# Tuning a nanobody against a DUF424 protein

The target is a DUF424 domain-containing protein, or possibly one domain of it, from an unclassified member of the Diapherotrites. The binding site spans several strands and their neighboring helices and loops, mixing nonpolar patches with polar side chains.

Target sequence: MFYKIHSIQQQKVLAVCDKELSGKILDEEIGFKVKPEFYGTELISEEELKKKIKEVNSANFVGKKCVKIALNKKIVLKENIIKIKDVPHIQIYFIEVLEENK

Starting nanobody: DVQLVESGGGSVQAGGSLRLSCAASGKTSSIFTMGWFRQAPGKEREGVAAGNIILGDTYYADSVKGRFTVSLDNAENTVYLQMNSLKPEDTALYYCAASRNAGPIGLRRRLFNYWGQGTQVTVSS

Folding the sequences together gives this model.
């Protein structure tokens, strides 16, 4: 899996994609692309991913492998998973770690 | 919780220009994508343009590429749509939309969580 952590507006966002999806356009009509600039090019293990999840305000997952990890850790609900041309995708919010800039 | 307020709609002749604005207010700290959709009478609502604040990326429908420019003011939670070389087929109710999805979601309507009431754009020949 590839990953990247983004810091913006005092929020930390963990982006994760399955390795084989990097750089692919999942839906040309709506412009959904698995951009390396967003999902990163650094490899992460499942064990390290579980630690990184605790350090961020939200997470963005694309791919069967990373979404399955999120389901197995019970950090997502099935109804919050969407499909982009049969590829699972989810945006996760960790309310207990969120900070709002007022 | 998040409110979107559009402005800048109106009537112009073909070839003219308009600039739309949309300001987000309320709990905006998790809004990462803002954009524009439109709906002409008897048609489905379609994506026009959107921008993402994390990468600064923009997305355009093929029908507006080269004529419309979307831009974001992250500090003001505001999205703009500069519409140039307007055509009668651009006539529609234009909706501002916002997403809490941080990724490059393009113009996927289902991933936009918040919607404005719309502003009318009318282009006459």
């Amino acid at each position: 899996m590839f990953y990247k952590i983004h810091s913006i507006q005092q929020q930390k966002v963990l982006a994760v994609c399955d390795k084989e999806l990097s750089g692919k356009i999942l839906d040309e009509e709506i412009g959904f692309k698995v951009k390396p600039e967003f999902y990163g090019t650094e490899l992460i293990s499942e064990e390290e991913l579980k630690k990184k999840i605790k350090e961020v305000n939200s997470a963005n997952f694309v791919g069967k492998k990373c979404v399955k990890i999120a389901l197995n850790k019970k950090i997502v609900l099935k109804e919050n998973i969407i499909k982009i041309k049969d590829v699972p995708h989810i945006q996760i919010y960790f309310i207990e770690v969120l900070e709002e800039n007022k | 919780d998040v409110q979107l307020v559009e402005s800048g709609g109106g009537s112009v002749q073909a070839g003219g220009s308009l600039r739309l604005s949309c300001a987000a207010s309320g709990k905006t700290s998790s809004i990462f994508t803002m954009g524009w959709f439109r709906q002409a009478p008897g048609k489905e609502r379609e994506g026009v343009a959107a921008g993402n604040i994390i990468l600064g990326d923009t997305y355009y429908a093929d029908s507006v590429k080269g004529r419309f420019t979307v831009s974001l003011d992250n500090a003001e939670n505001t999205v703009y749509l500069q519409m140039n070389s307007l055509k009668p087929e651009d006539t529609a109710l234009y909706y501002c939309a916002a997403s809490r999805n941080a990724g490059p979601i393009g113009l996927r309507r289902r991933l936009f969580n918040y919607w404005g009431q719309g502003t009318q754009v009318t282009v006459s020949s």

Numbering runs sequentially along each chain, not by an antibody scheme. CDR1, CDR2 and CDR3 are the nanobody's binding loops. Each mutant is compared with the parent sequence, the best design so far, and every change is in the binder. All structures and binding effects here come from computation, not experiment.

## Serine in place of Asn101, tyrosine in place of Arg108

Problem: How do these CDR3 changes fare?

Solution: They are predicted to leave binding about the same and are not kept. Ser101 loses asparagine's hydrogen bonds to target Asn60 and His89. Tyr108, like arginine, rests against target Ile30, Ile82 and Ile84 and hydrogen-bonds to the Lys83 backbone. A loss and a gain may cancel.

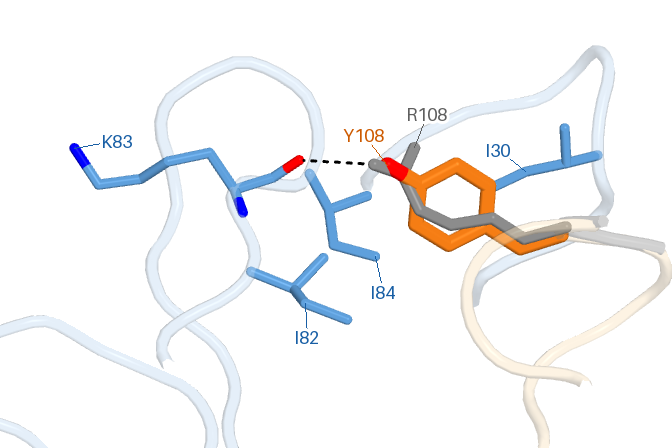
Tyrosine in place of Arg108 near target Ile30, Ile82, Lys83 and Ile84, with the old side chain gray, the new orange and target residues blue. These views use one predicted model apiece and draw its polar contacts as dashes; the text counts only contacts that most of the models share.

## Alanine in place of Lys27

Problem: What does shortening this CDR1 side chain do?

Solution: It is predicted to be harmless but no improvement, so the parent sequence stands. Lysine only grazes target Glu100, leaving alanine little to lose.

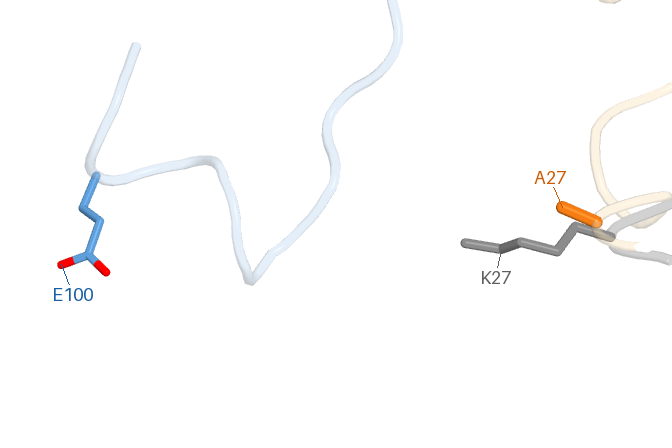
Alanine in place of Lys27 near target Glu100.

## Aspartate in place of Gly106, lysine in place of Leu107

Problem: What follows from adding opposite charges to CDR3?

Solution: The mutant is expected to be a weaker binder. Both new residues lean on target Ile30, and Lys107 adds a hydrogen bond to the Glu29 backbone. However, binder Asn101, Arg108 and Leu111 lose contacts with target His89, Lys83 and Ile82, respectively, suggesting a disturbed loop.

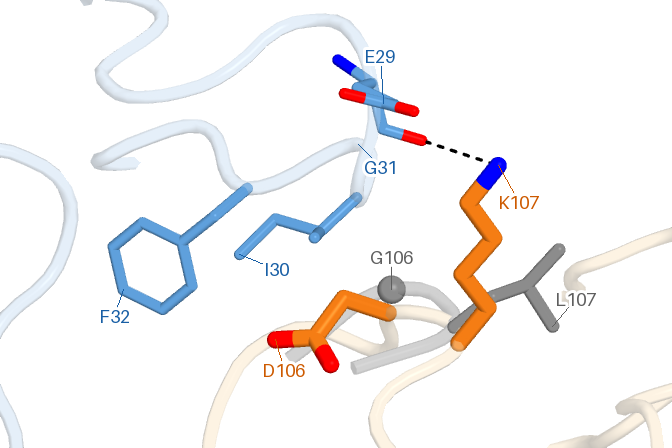
Aspartate in place of Gly106 and lysine in place of Leu107 near target Glu29, Ile30, Gly31 and Phe32.

## Lysine in place of Ile31

Problem: How does a charge at this CDR1 position fare?

Solution: It is predicted to diminish binding sharply, and the complex can no longer be modelled reliably. Isoleucine only brushes target Gln9, so lost contacts do not explain this. It may instead support the loop's shape.

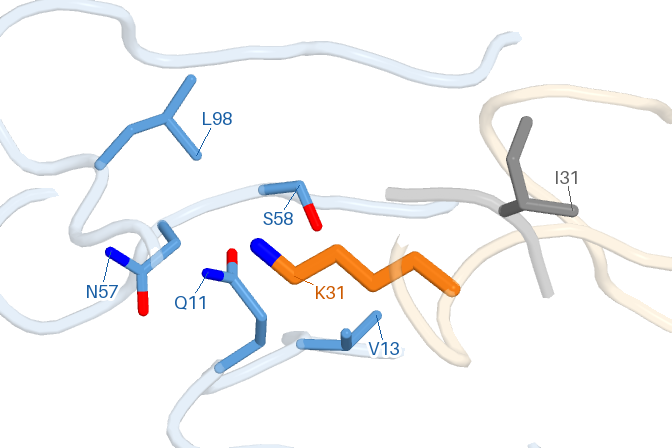
Lysine in place of Ile31, laid onto the parent's pose, near target Gln11, Val13, Asn57, Ser58 and Leu98.

## Methionine in place of Arg100, lysine in place of Leu111

Problem: What happens when CDR3's positive charge moves?

Solution: A much weaker binder is expected, with no dependable binding arrangement. In the parent sequence, Arg100 lies against target Tyr93 and Leu111 against target Ile82. A charge beside that isoleucine could be costly, but either change may be responsible.

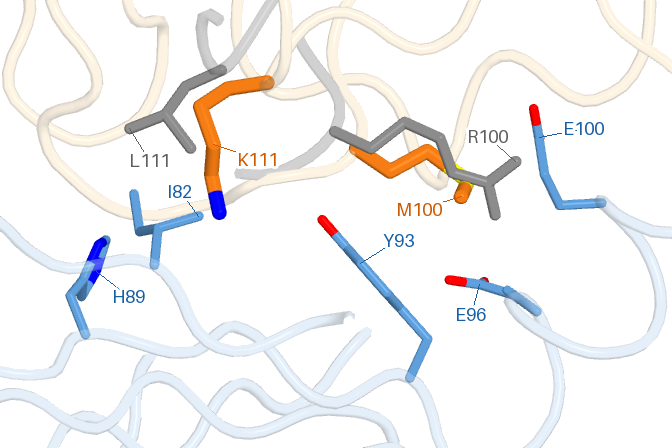
Methionine in place of Arg100 and lysine in place of Leu111 near target Ile82, His89, Tyr93 and Glu96.

## Tyrosine in place of Phe32, leucine in place of Ile54, lysine in place of Asp57

Problem: What do these CDR1 and CDR2 changes do?

Solution: They are predicted to be very harmful, leaving the nanobody's placement uncertain. Binder Phe32 and Ile54 originally cover the patch around target Ile8, while Asp57 forms a salt bridge with target Lys35. Turning that attraction into repulsion is a plausible cause, though it is not tested alone.

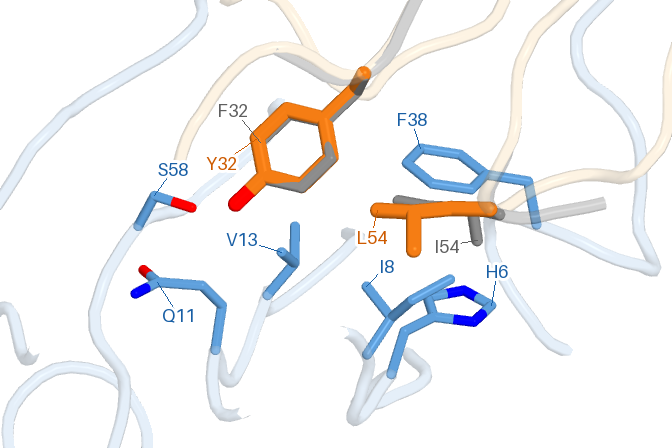
Tyrosine in place of Phe32 and leucine in place of Ile54, laid onto the parent's pose, near target His6, Ile8, Val13 and Phe38.

## Asparagine in place of Ser29

Problem: Does a larger polar residue here in CDR1 matter?

Solution: Predicted binding hardly moves, and the change is dropped. Both side chains only skim target Gln9 and Gln11.

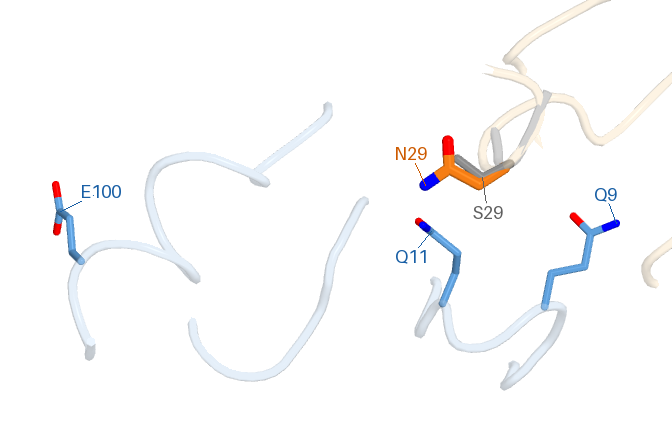
Asparagine in place of Ser29 near target Gln9 and Gln11.

## Arginine in place of Ser30, tyrosine in place of Arg108

Problem: How does this CDR1 and CDR3 pairing fare?

Solution: It is predicted to boost binding and becomes the parent sequence. Arg30 settles against target Tyr93, which serine scarcely reaches. Tyr108 preserves its predecessor's contacts, and its ring may suit the target's isoleucine cluster better than a charged group. Neither change earns separate credit.

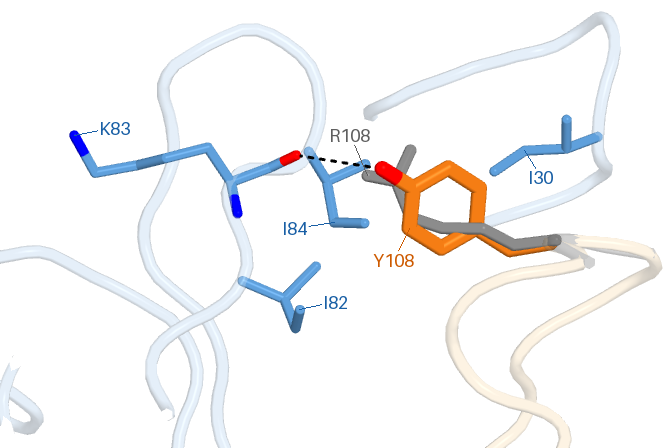
Tyrosine in place of Arg108 near target Ile30, Ile82, Lys83 and Ile84.

## Aspartate in place of Asn101

Problem: What does turning this CDR3 amide into an acid do?

Solution: The mutant is expected to be a stronger binder, and Asp101 is carried forward. The hydrogen bonds to target Asn60 and His89 persist, and a carboxylate may accept them more strongly. Nearby, binder Pro104 gains contact with target Tyr39 and Leu111 with His89, while binder Ala102 leaves target Val13.

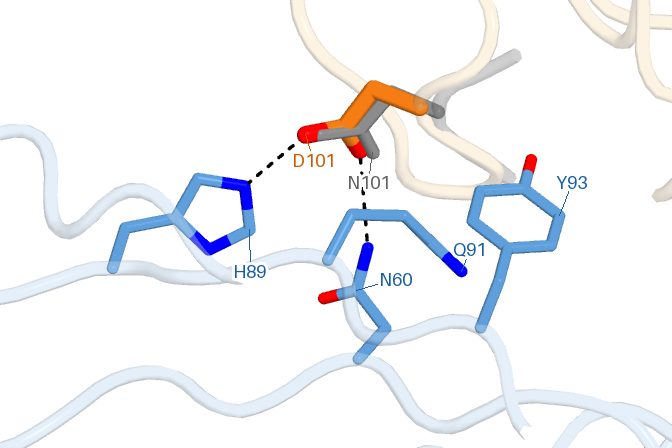
Aspartate in place of Asn101 near target Asn60, His89, Gln91 and Tyr93.

## Valine in place of Ile54, glutamate in place of Asp101, threonine in place of Leu111

Problem: How does resizing these CDR2 and CDR3 residues fare?

Solution: It is predicted to be harmful. Glu101 keeps both hydrogen bonds, but Val54 no longer reaches target Ile8, and Thr111 largely gives up leucine's contacts with target Phe32, Ile82 and His89. Reduced nonpolar packing is a likely cause.

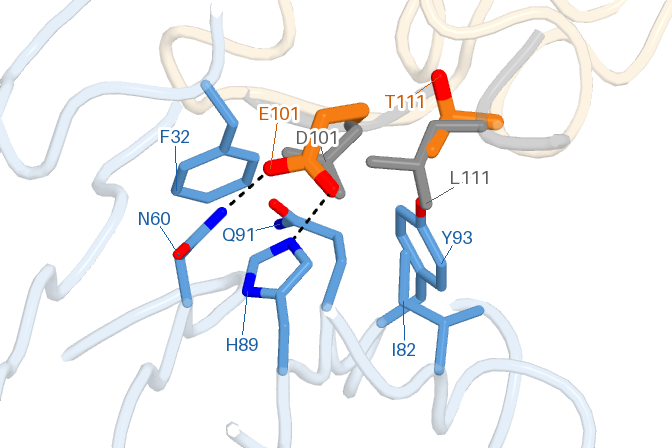
Glutamate in place of Asp101 and threonine in place of Leu111 near target Phe32, Asn60, Ile82 and His89.

## Leucine in place of Gly103, histidine in place of Leu111

Problem: What do these CDR3 changes do?

Solution: They are predicted to diminish binding greatly. Leu103 meets target Phe32 and Tyr39, where glycine makes no firm contact, but His111 finds no lasting partner. CDR1 also loses contacts with target Gln11 and Tyr93, so the disturbance appears to spread.

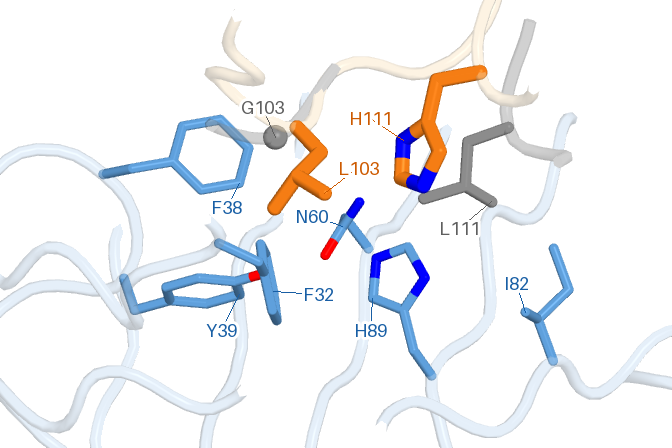
Leucine in place of Gly103 and histidine in place of Leu111 near target Phe32, Phe38, Tyr39 and Ile82.

## Histidine in place of Leu55, glutamate in place of Asp57

Problem: How does this CDR2 pair fare?

Solution: A weaker binder is expected. His55 still rests on target Glu37 and Phe38, and Glu57 retains the salt bridge to target Lys35. Binder Leu111 slips off target Phe32, but the contacts offer no clear explanation.

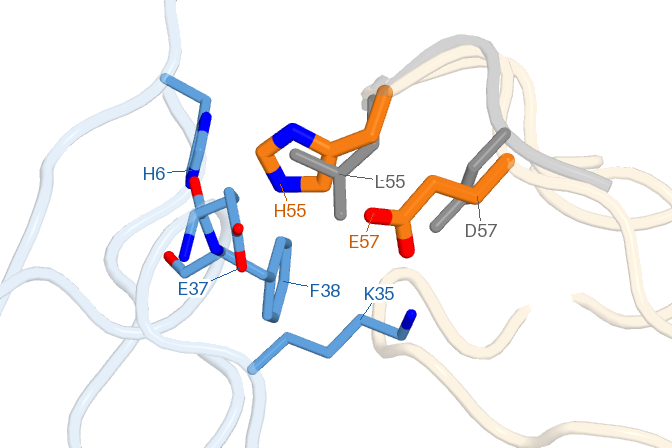
Histidine in place of Leu55 and glutamate in place of Asp57 near target His6, Lys35, Glu37 and Phe38.

## Methionine in place of Ile54, asparagine in place of Tyr59, glutamine in place of Ala102

Problem: What do these CDR2 and CDR3 changes do?

Solution: Together they are predicted to be helpful, and all three enter the parent sequence. Gln102 keeps alanine's backbone hydrogen bond to target Gln91, adds side-chain bonds to Ser58 and Gln91, and trades contact with Phe38 for Val13 and Tyr93. Met54 covers target His6, Ile8 and Phe38 as isoleucine does, while Asn59 mostly withdraws from target Ile30 and Gly31. Binder Arg100 gains a salt bridge to target Glu96. Glutamine's polar network is an appealing explanation, but it is not isolated.

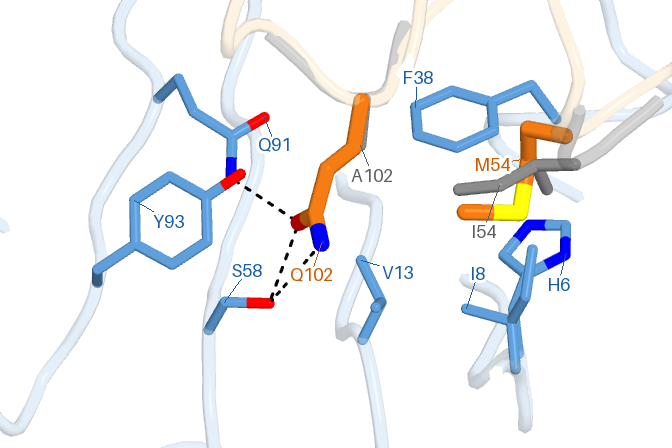
Glutamine in place of Ala102 and methionine in place of Ile54 near target His6, Ile8, Val13, Phe38, Ser58, Gln91 and Tyr93.

## Glycine in place of Arg30, glycine in place of Ile105

Problem: What follows from removing side chains in CDR1 and CDR3?

Solution: The removal is predicted to diminish binding. Gly30 hydrogen-bonds to target Tyr93 through its backbone but lacks arginine's packing and salt bridge with Glu96. Gly105 largely loses touch with target Phe32. Both glycines may also loosen their loops.

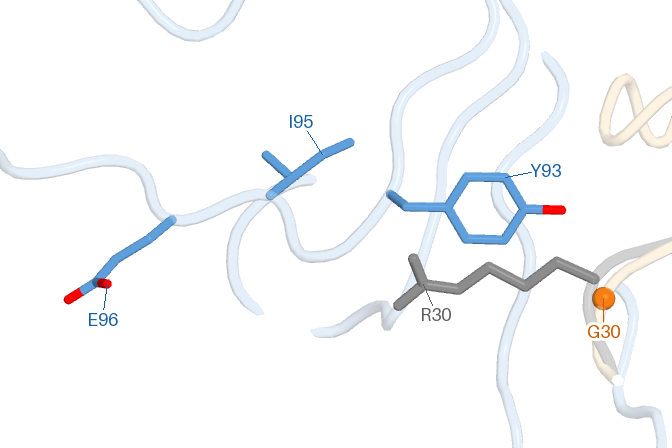
Glycine in place of Arg30 near target Tyr93, Ile95 and Glu96.

## Tryptophan in place of Asn59

Problem: How does a large ring in CDR2 fare?

Solution: It is predicted to make little difference and is not adopted. Trp59 presses against target Gly31 and hydrogen-bonds to its backbone. Binder Arg30 and Arg100 lose contacts with target Glu96, perhaps offsetting the gain.

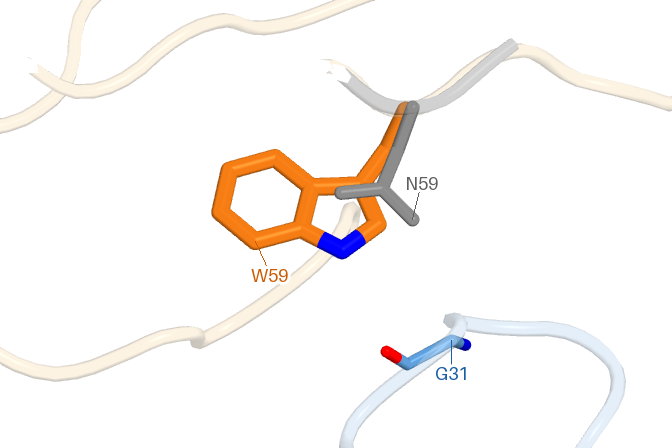
Tryptophan in place of Asn59 near target Gly31.

## Alanine in place of Gln102, proline in place of Ile105, serine in place of Arg110

Problem: What do these CDR3 changes do?

Solution: The mutant is expected to be a far weaker binder. Ala102 forfeits the side-chain hydrogen bonds to target Ser58 and Gln91, and Pro105 leaves target Phe32. Ser110 fits closer to target Ile82 than arginine does, apparently without compensating.

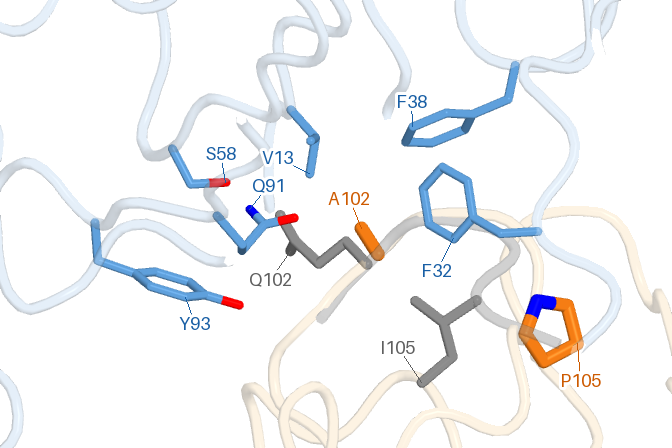
Alanine in place of Gln102 and proline in place of Ile105 near target Val13, Phe32, Ser58, Gln91 and Tyr93.

## Leucine in place of Gly103

Problem: How does this CDR3 change fare alone?

Solution: It is predicted to be very harmful. Leucine reaches target Phe32, Phe38 and Tyr39, but the nanobody shifts. Binder Asp101 loses its bond to target Asn60, and Arg100 its salt bridge to Glu96. The loop probably needs glycine's small size or backbone freedom.

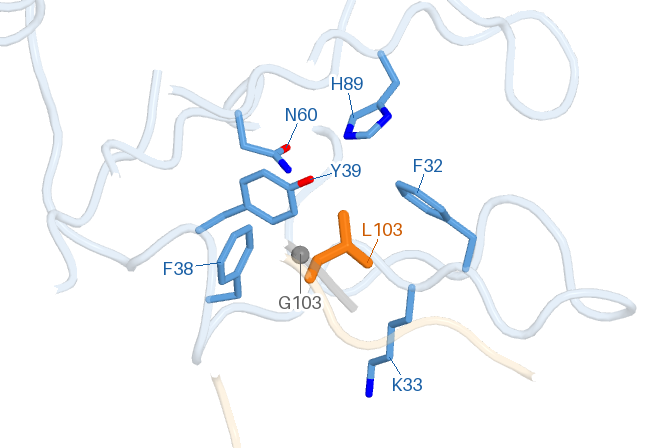
Leucine in place of Gly103 near target Phe32, Phe38, Tyr39 and Asn60.

## Asparagine in place of Ser29, isoleucine in place of Arg30

Problem: What does this CDR1 pair do?

Solution: It is predicted to be harmless without helping, so the parent sequence stays. Asn29 remains peripheral. Binder Ile30 only grazes target Tyr93 and has no salt bridge to Glu96, suggesting that arginine's contacts are dispensable here.

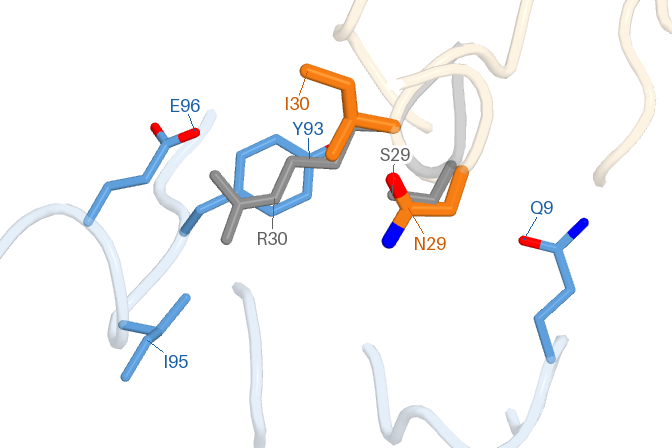
Asparagine in place of Ser29 and isoleucine in place of Arg30 near target Gln9, Tyr93, Ile95 and Glu96.

## Isoleucine in place of Met54, asparagine in place of Asp101, tyrosine in place of Phe112

Problem: How do these CDR2 and CDR3 changes fare?

Solution: They are predicted to diminish binding. Ile54 and Asn101 keep their predecessors' partners, and neither ring at 112 steadily touches the target. Binder Arg100 loses its bridge to target Glu96. The result fits the earlier preference for Asp101, though the other changes may contribute.

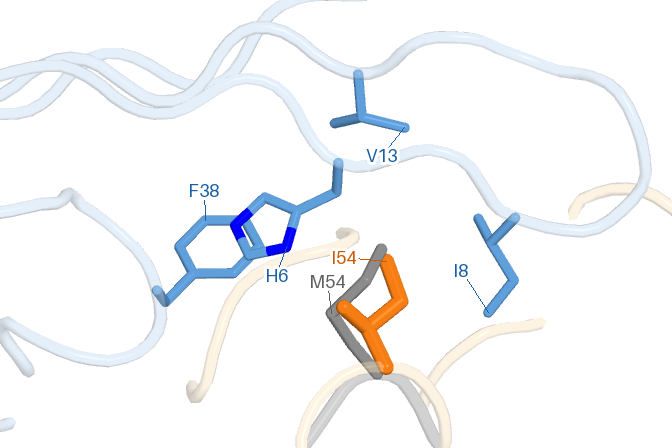
Isoleucine in place of Met54 near target His6, Ile8, Val13 and Phe38.

## What this target wants

The best design carries Arg30, Met54, Asn59, Asp101, Gln102 and Tyr108. It is expected to be a much stronger binder than the starting nanobody, and its interface is modelled with confidence.

Final nanobody: DVQLVESGGGSVQAGGSLRLSCAASGKTSRIFTMGWFRQAPGKEREGVAAGNIMLGDTNYADSVKGRFTVSLDNAENTVYLQMNSLKPEDTALYYCAASRDQGPIGLYRRLFNYWGQGTQVTVSS

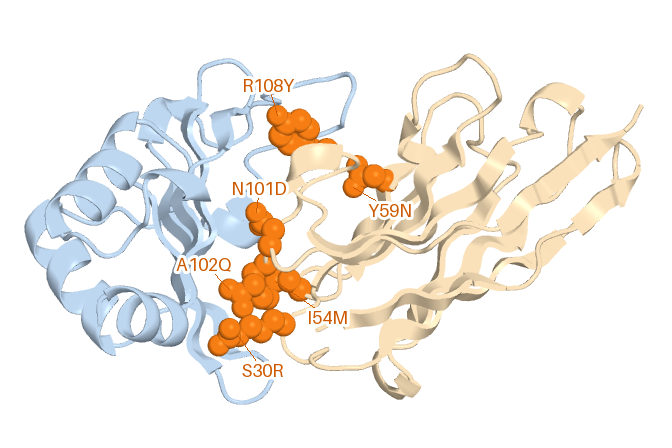
The final complex, with the target pale blue, the binder pale orange and side chains that differ from the start as orange spheres.

The predictions favor a polar center in CDR3: aspartate at 101 facing target Asn60 and His89, and glutamine at 102 reaching target Ser58 and Gln91. Only the aspartate's benefit is isolated.

Around that center, they favor substantial nonpolar or aromatic side chains. Binder Ile105, Tyr108 and Leu111 cover target Ile30, Phe32, Ile82 and Ile84, while binder Phe32, Met54 and Leu55 cover the patch around target Ile8 and Phe38. At the edges, binder Asp57 pairs with target Lys35, and Arg100 with target Glu96. Binder positions 27, 29, 30 and 59 appear more forgiving.

The predictions argue against bulk at binder Gly103 and lysine at 31. Less certainly, since these come with other changes, they disfavor polar residues at 111, glycine or proline at 105, and a positive charge at 57. New contacts appear to help only when the existing fit survives them.